Student: Which surface of the target does the binder cover? The target is an enoyl-CoA hydratase/isomerase family protein from Pseudomonadota: MASGIIVERAGDIATVTLSNPGKLNALDRAMWEGLGATMRALSADETLRCVVLRGAGDGAFAAGADIAEFATERADIDQAARYGALIHDAMQSVARCRHPVIAMIKGACVGGGLEIAAMCDLRICGESSLHRRLQCLISHSGGGWRWLMRHR

The starting design is a 94-residue minibinder: EDFVEVYYKLMDAYGDKDPKKMKKTGKKLLKEVKKFYKKYEKKFNDEEKEALKDMMELAKELEDASDEEAEEDTIMVMHQGFEVAEIYAEFQHQ

Backbone model:
């Protein structure tokens, strides 16, 4: 099953879909790179009015980084630093996108996935008790989701 | 079973919406994190200790959860587990 970043355009709205089937859309290295490149390209596209960011399917927005890669992509200090820089670059590309970015959140949104959602300008969630708990986490995650988890 | 393998089993249980599997996997995860904490306790900084203690508390809450509570508690464990996975990766170089 292939992971990836899917970009679709309808008029002046671009939709960016995080897809990693079977892993709750956790982002592998290629997905972090693809997200960064995609958001920068969409930011530069002056014909757009907004960008919608979502996870594939109904089970997750994103479950963070694909931790199965940590043994190979974070095997030494230099690799770990480059991997961290890659994630940071992707986060900055979302935050600095010139168009409004709207996160459409269904299901799991944790770890680095929660950070991606926090970098968006607006977040739309469902009304289930699960989504209310996620909305609480997102509402208090400005500047650090770890801070929210530890202080509640 | 190592931490990553158990973590992915928890993600699978969440995807399957199987509260008994979530709770059972939470128990396994608690055991694994306790073992890791004991092995490297002297080497963790204060932030790492706090993150690991938070993880053990959340995993215990999941183990003790009702079927109705298990899904939300699993979300909390998965969320904290990302930070814990980073700590595991750092200590694989020890």
């Amino acid at each position: 099953m292939a992971s990836g970043i899917i970009v679709e355009r309808a008029g002046d709205i671009a939709t960016v879909t995080l897809s990693n089937p079977g892993k709750l859309n956790a982002l592998d290295r290629a997905m972090w790179e693809g997200l960064g490149a995609t958001m920068r390209a969409l930011s530069a596209d002056e014909t757009l009015r907004c960008v919608v960011l979502r996870g594939a399917g109904d089970g997750a927005f994103a479950a963070g980084a694909d931790i199965a890669e940590f043994a190979t992509e974070r095997a030494d200090i230099d690799q770990a630093a480059r991997y961290g820089a890659l994630i940071h670059d992707a986060m900055q590309s979302v935050a600095r996108c010139r168009h409004p970015v709207i996160a459409m959140i269904k299901g799991a949104c944790v770890g680095g996935g929660l950070e991606i959602a926090a970098m968006c300008d607006l977040r739309i969630c469902g009304e289930s008790s699960l989504h209310r708990r996620l909305q609480c986490l997102i509402s208090h995650s400005g500047g650090g989701w770890r801070w929210l988890m530890r202080h509640r | 079973e190592d931490f990553v393998e158990v973590y992915y089993k928890l993600m699978d249980a969440y995807g399957d919406k199987d509260p008994k599997k979530m709770k059972k996997t939470g128990k396994k995860l608690l055991k694994e994190v306790k073992k890791f904490y004991k092995k490297y306790e002297k080497k963790f900084n204060d932030e790492e200790k706090e993150a690991l203690k938070d993880m053990m508390e959340l995993a215990k809450e999941l183990e003790d959860a009702s079927d109705e509570e298990a899904e939300e508690d699993t979300i909390m464990v998965m969320h904290q587990g990302f930070e814990v996975a980073e700590i595991y990766a750092e200590f694989q170089h020890q």

Tutor: It covers a patch of loops and helices. Binder helix 1 lies against target K23, L24, I67 and A68, while helix 4 runs from target R133, past the loop bearing A108, V110 and G111, to F70. Every structure and outcome we discuss is computed, not measured.

Student: Round 1 is Y14K/E72S/I75W. Binder Y14 touches target L24 and A108, and I75 touches A108 and L130. Binder E72 hydrogen-bonds to target S129 and forms a salt bridge with R133. Where does the variant stand in predicted binding?

Tutor: Behind the start, which remains our working design. The variant cannot be placed reliably, so its contacts are unknown. Giving up an aromatic ring and a charge pair may contribute.

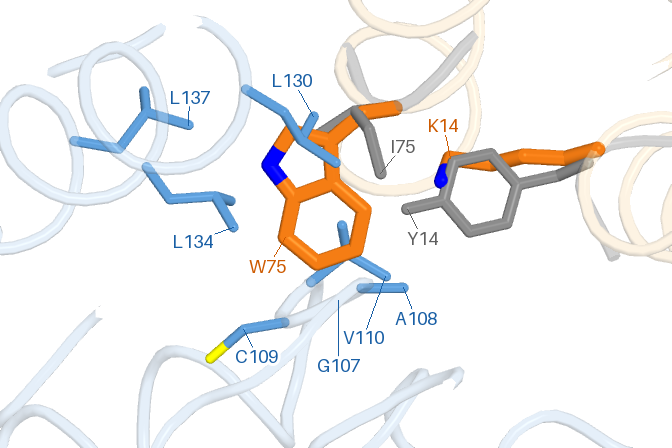
I75W and Y14K are laid onto the earlier pose near target A108, V110 and L130, with old side chains gray, new ones orange and target residues blue. These views use one predicted model apiece and draw its polar contacts as dashes; the discussion ignores those that don't recur across predictions.

Student: Round 2 is F3I/E47W. Binder F3 grazes target I67, and E47, in helix 3, has no lasting contact. Is this worth pursuing?

Tutor: No, it is predicted to bind worse, with no dependable placement. The sparse original contacts don't explain why.

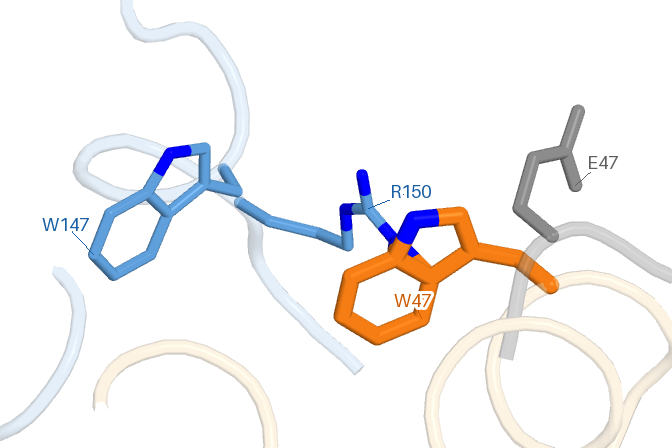
E47W is shown with target W147 and R150.

Student: Round 3 is M11Q/D54R/E72K. Binder M11 rests on target K23 and L24, D54 in helix 3 has no steady partner, and E72 pairs with target R133. Is this likely to strengthen binding?

Tutor: No, the prediction is weaker binding and an uncertain pose. Lysine could repel target R133, and glutamine may suit the nonpolar L24 less than methionine does.

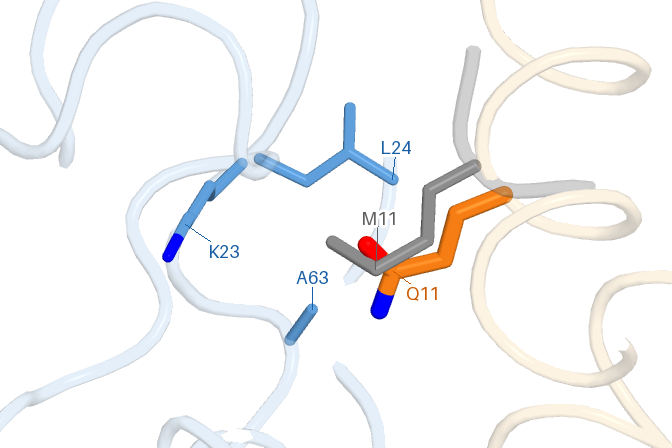
M11Q is shown with target K23, L24 and A63.

Student: Round 4, Y8L/E72L, changes that same glutamate. Binder Y8 lies against target K23, I67 and A68, hydrogen-bonding to D66 and the backbone of I67 and A68. Does the variant hold on more tightly?

Tutor: Seemingly not; its predicted grip loosens, and no clear arrangement emerges. Leucine side chains cannot hydrogen-bond, which might matter at either position.

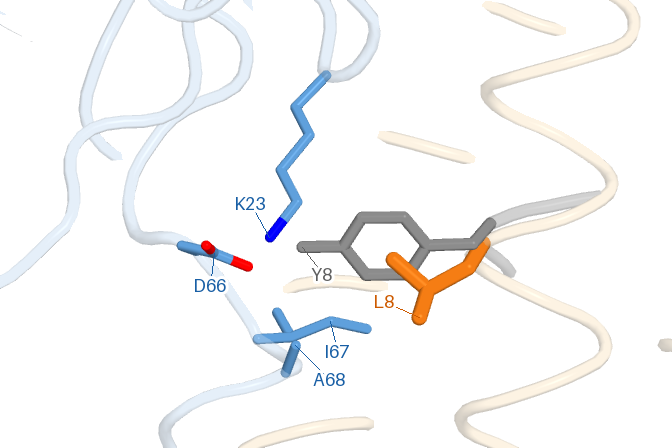
Y8L appears beside target K23, D66, I67 and A68.

Student: Round 5 is E50P/E72D/A89E. Besides the partner of target R133, it changes binder E50, which has no steady contact, and A89, which meets target F70 and R74. Gain, loss or neutral?

Tutor: A predicted loss, without a trustworthy pose. Proline may disturb helix 3, aspartate keeps the charge but shortens its reach, and glutamate may crowd target F70. We cannot separate these possibilities.

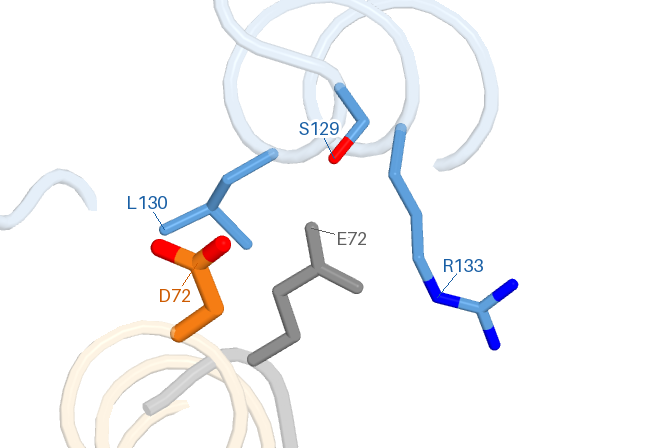
E72D is drawn with target S129, L130 and R133.

Student: Round 6 is Y14P/E72L, replacing the binder's ring against target L24 and A108 and its acid beside R133. Should that enhance or reduce affinity?

Tutor: It is expected to reduce it, and the new contacts are unresolved. Leucine cannot form the salt bridge, and proline, lacking a backbone amide hydrogen, may unsettle helix 1.

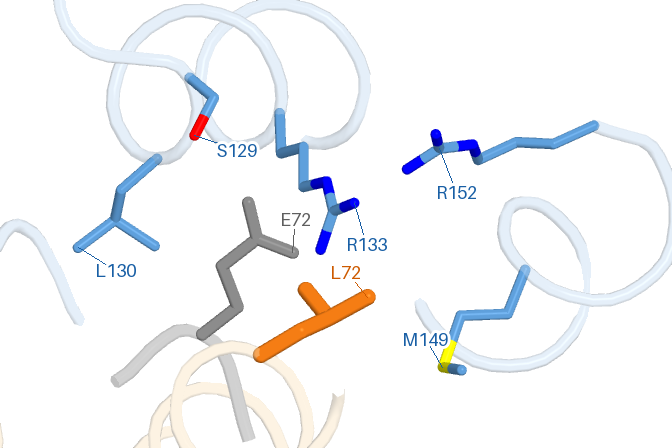
E72L is shown near target S129, L130 and R133.

Student: Round 7 is E72R/Q92M. Binder E72 engages target S129 and R133, while Q92, late in helix 4, only brushes target A71. How does this compare with the working design?

Tutor: It falls behind in predicted binding and finds no convincing position. Putting one arginine beside another plausibly turns attraction into repulsion.

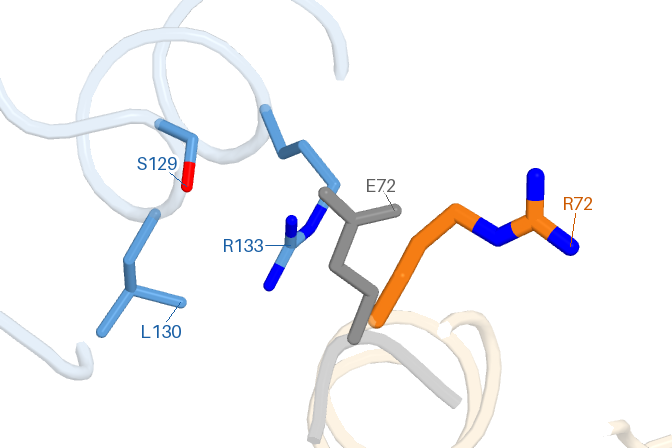
E72R appears with target S129, L130 and R133.

Student: Round 8 is E72Q/H79W. Along with the salt-bridging glutamate, it replaces binder H79, which touches target V110 and L114 and hydrogen-bonds to the G111 backbone. Is it worth taking further?

Tutor: No, computed binding is worse and the pose is unreliable, so we still keep the start. Glutamine lacks the charge, and tryptophan may be too bulky to preserve the backbone bond.

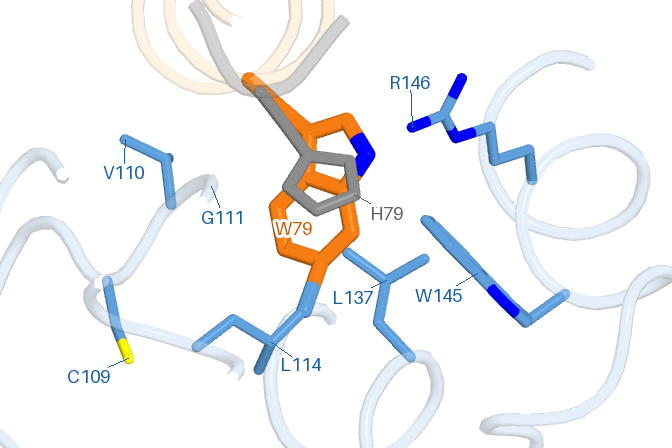
H79W is shown among target V110, G111, L114 and W145.

Student: Round 9 is Y8Q/D73Y/F82Y. Binder Y8 has its bonds to target D66, I67 and A68, and binder D73 has no steady contact. F82, also in helix 4, sits against target A65, F70, G111 and W145. Is stronger binding likely?

Tutor: Yes, that is the prediction, and this becomes the working design. Binder Q8 hydrogen-bonds to the target's G22 backbone. Binder Y73 touches target M149 and R152, hydrogen-bonding to the latter, and Y82 keeps target A65 and F70.

Elsewhere, binder F3 takes over from V4 against target I67, and binder D54 meets target W145 and forms a salt bridge with R146. Binder M76 and H79 lose target L137 and L114, respectively. The added contacts may outweigh those lost, though no single substitution can take the credit.

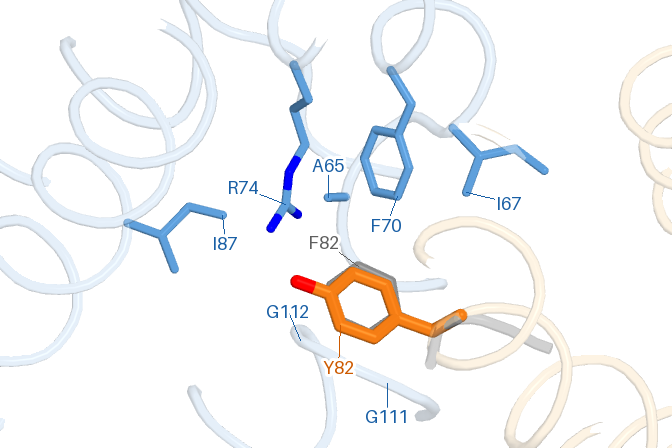
F82Y is drawn with target A65, F70 and G111.

Student: Round 10 is M76E/Y82Q, both in helix 4. M76 leans on target R133, and Y82 on target A65 and F70. Does the grip tighten?

Tutor: Seemingly yes, by a large predicted margin, making this the working design. Binder E76 forms a salt bridge with target R133. Binder Q82 nestles against target G64 and G111 and hydrogen-bonds to the backbone of A63 and A65. Its slim amide probably suits exposed loop backbone better than a ring does, though the two substitutions come together. Meanwhile, binder D54 and L58 leave target W145, and Y73 leaves target R152.

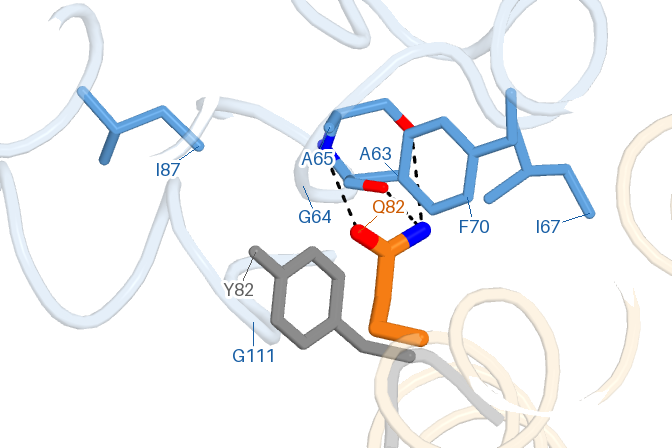
Y82Q is shown with target A63, G64, A65 and G111.

Student: Round 11 is D12Y/L58S/H79Q. Binder D12 skims target G22, and L58 has no steady partner. Binder H79 now touches target V110, W145 and W147 while bonding to G111. How would you label this one?

Tutor: As a predicted loss. Binder Q79 keeps target V110 and the G111 bond but loses both tryptophans, while Y12 and S58 add nothing. Binder Q8 loses its hydrogen bond and E72 its salt bridge, although V4 and H93 gain packing. The histidine ring may offer more than a hydrogen bond.

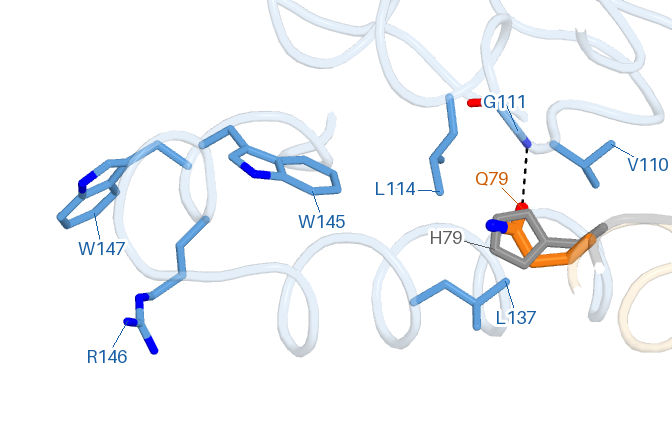
H79Q appears among target V110, G111, W145 and W147.

Student: Round 12 is E69K/H79L/Q82R. Binder E69 has no regular contact, H79 bonds to target G111, and Q82 to target A63 and A65. Enhancing or reducing?

Tutor: It is expected to reduce affinity greatly, leaving no credible pose. Leucine cannot make the histidine's bond, and arginine may be too long for the space glutamine occupies.

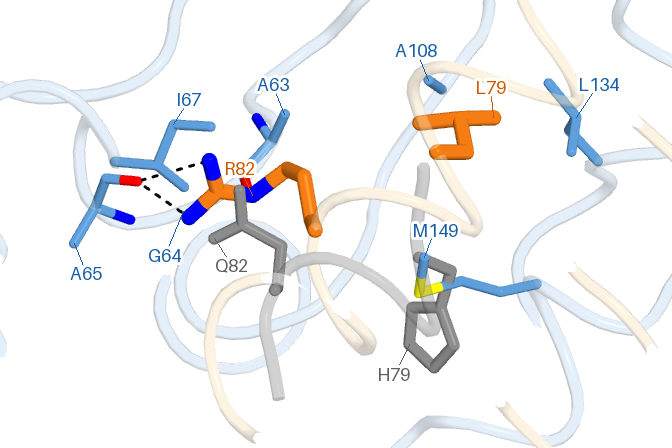
Q82R and H79L are shown with target A63, G64, A65 and A108.

Student: Round 13 is Y14T/E61Y/H79L. Binder Y14 touches target L24 and A108 and now bonds to the A108 backbone. E61 in helix 3 lacks a steady partner, and H79 sits at target V110 and G111. Where does this land?

Tutor: Far behind the working design in predicted binding, with its placement unresolved. Threonine probably cannot span the tyrosine's reach. Both large setbacks share H79L, which casts suspicion on it without isolating it.

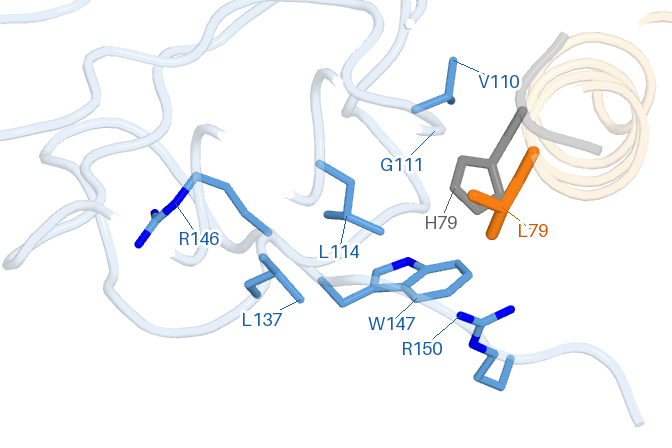
H79L is drawn near target V110, G111 and W147.

Student: Round 14 is I75W/H79M/E86L, all in helix 4. I75 contacts target A108 and L130, H79 has its backbone bond and tryptophan neighbors, and E86 grazes target F70 and R74. Is this one to pursue?

Tutor: No, modelled binding is worse. Binder W75 spreads over target G107, A108, V110 and L130, and L86 settles against target F70 and R74. Binder M79 touches target V110 and L137 but lacks the G111 bond and tryptophan contacts. Extra nonpolar contact apparently fails to compensate.

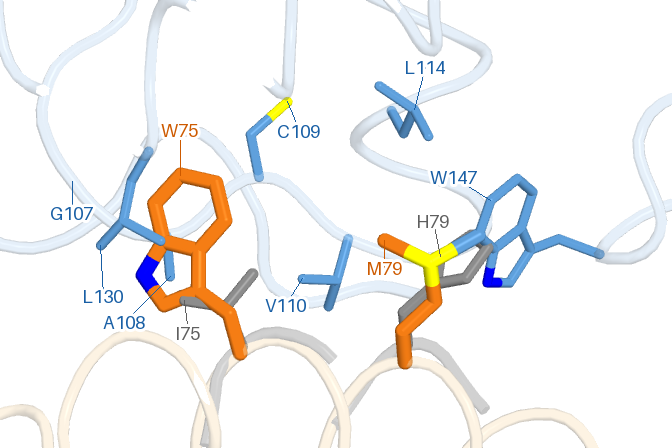
H79M and I75W appear with target A108, V110, L130 and W147.

Student: Round 15 is E69D/Y73F/E76M. Neither binder E69 nor Y73 now has a steady contact, while E76 pairs with target R133. Is this likely to strengthen binding?

Tutor: No, it is predicted to be about neutral, so the working design stays. Binder F73 meets target R152, M76 turns to target W145, M149 and R152, and binder E83 gains a salt bridge with target R146. These may offset the lost charge pair, or Q82 may have mattered more than E76 in round 10.

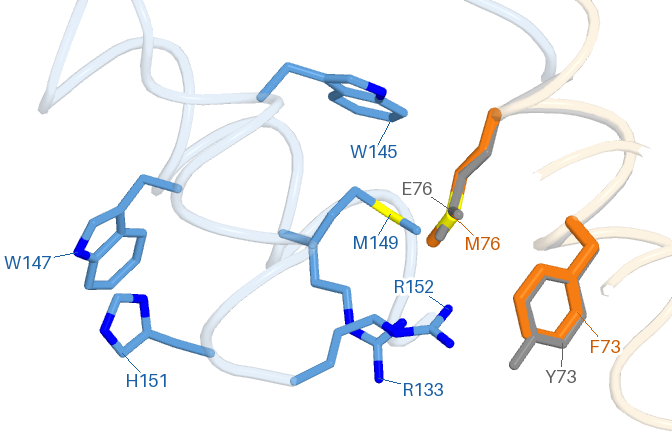
E76M and Y73F are shown with target R133, W145, M149 and R152.

Student: Round 16 is Q8L/G26A/I75L. Binder Q8 bonds to target G22, G26 in helix 2 has no lasting contact, and I75 touches target A108 and L130. Does it hold on more tightly?

Tutor: Seemingly not; its predicted grip stays similar, and it isn't kept. The pose shifts, with binder L8 against target A68 and L75 against target A108 and V110. The backbone bonds made by binder Q8 and Y14 disappear, perhaps balanced by new packing such as binder M78 against target V110.

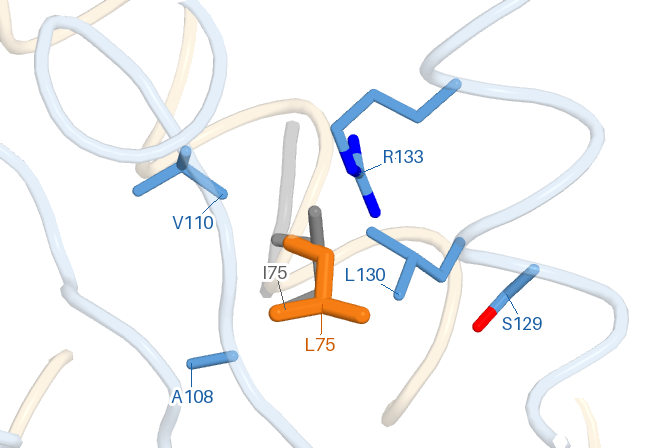
I75L is drawn beside target A108, V110 and L130.

Student: Which design comes out best overall?

Tutor: The one from round 10, carrying Y8Q/D73Y/M76E/F82Q. It has a confidently modelled interface and is predicted to bind far better than the start: EDFVEVYQKLMDAYGDKDPKKMKKTGKKLLKEVKKFYKKYEKKFNDEEKEALKDMMELAKELEDASDEEAEEYTIEVMHQGQEVAEIYAEFQHQ

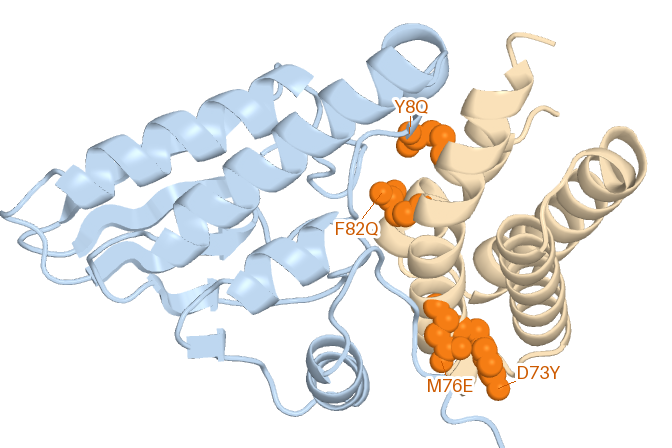
The whole final complex shows the target in pale blue and the binder in pale orange, with side chains that differ from the start as orange spheres.

Student: So what does this target want from a binder?

Tutor: The predictions favor polar side chains that reach its loop backbone, surrounded by nonpolar packing. Binder Q82 bonds to target A63 and A65, H79 to target G111, and Y14 to target A108. Around them, binder F3, Y7 and A85 cover target I67, M11 and M78 cover target L24, I75 meets target L130, and the small A89 meets target F70.

They also favor glutamate facing target R133. Every variant that replaces binder E72 fares worse, whereas E76, Q8 and I75 appear more tolerant. Since substitutions always come in groups, these preferences are inferences. They argue against prolines in the helices, positive charge at binder 72 or 82, removing the ring at 14, and trading the histidine at 79 for a purely hydrophobic side chain.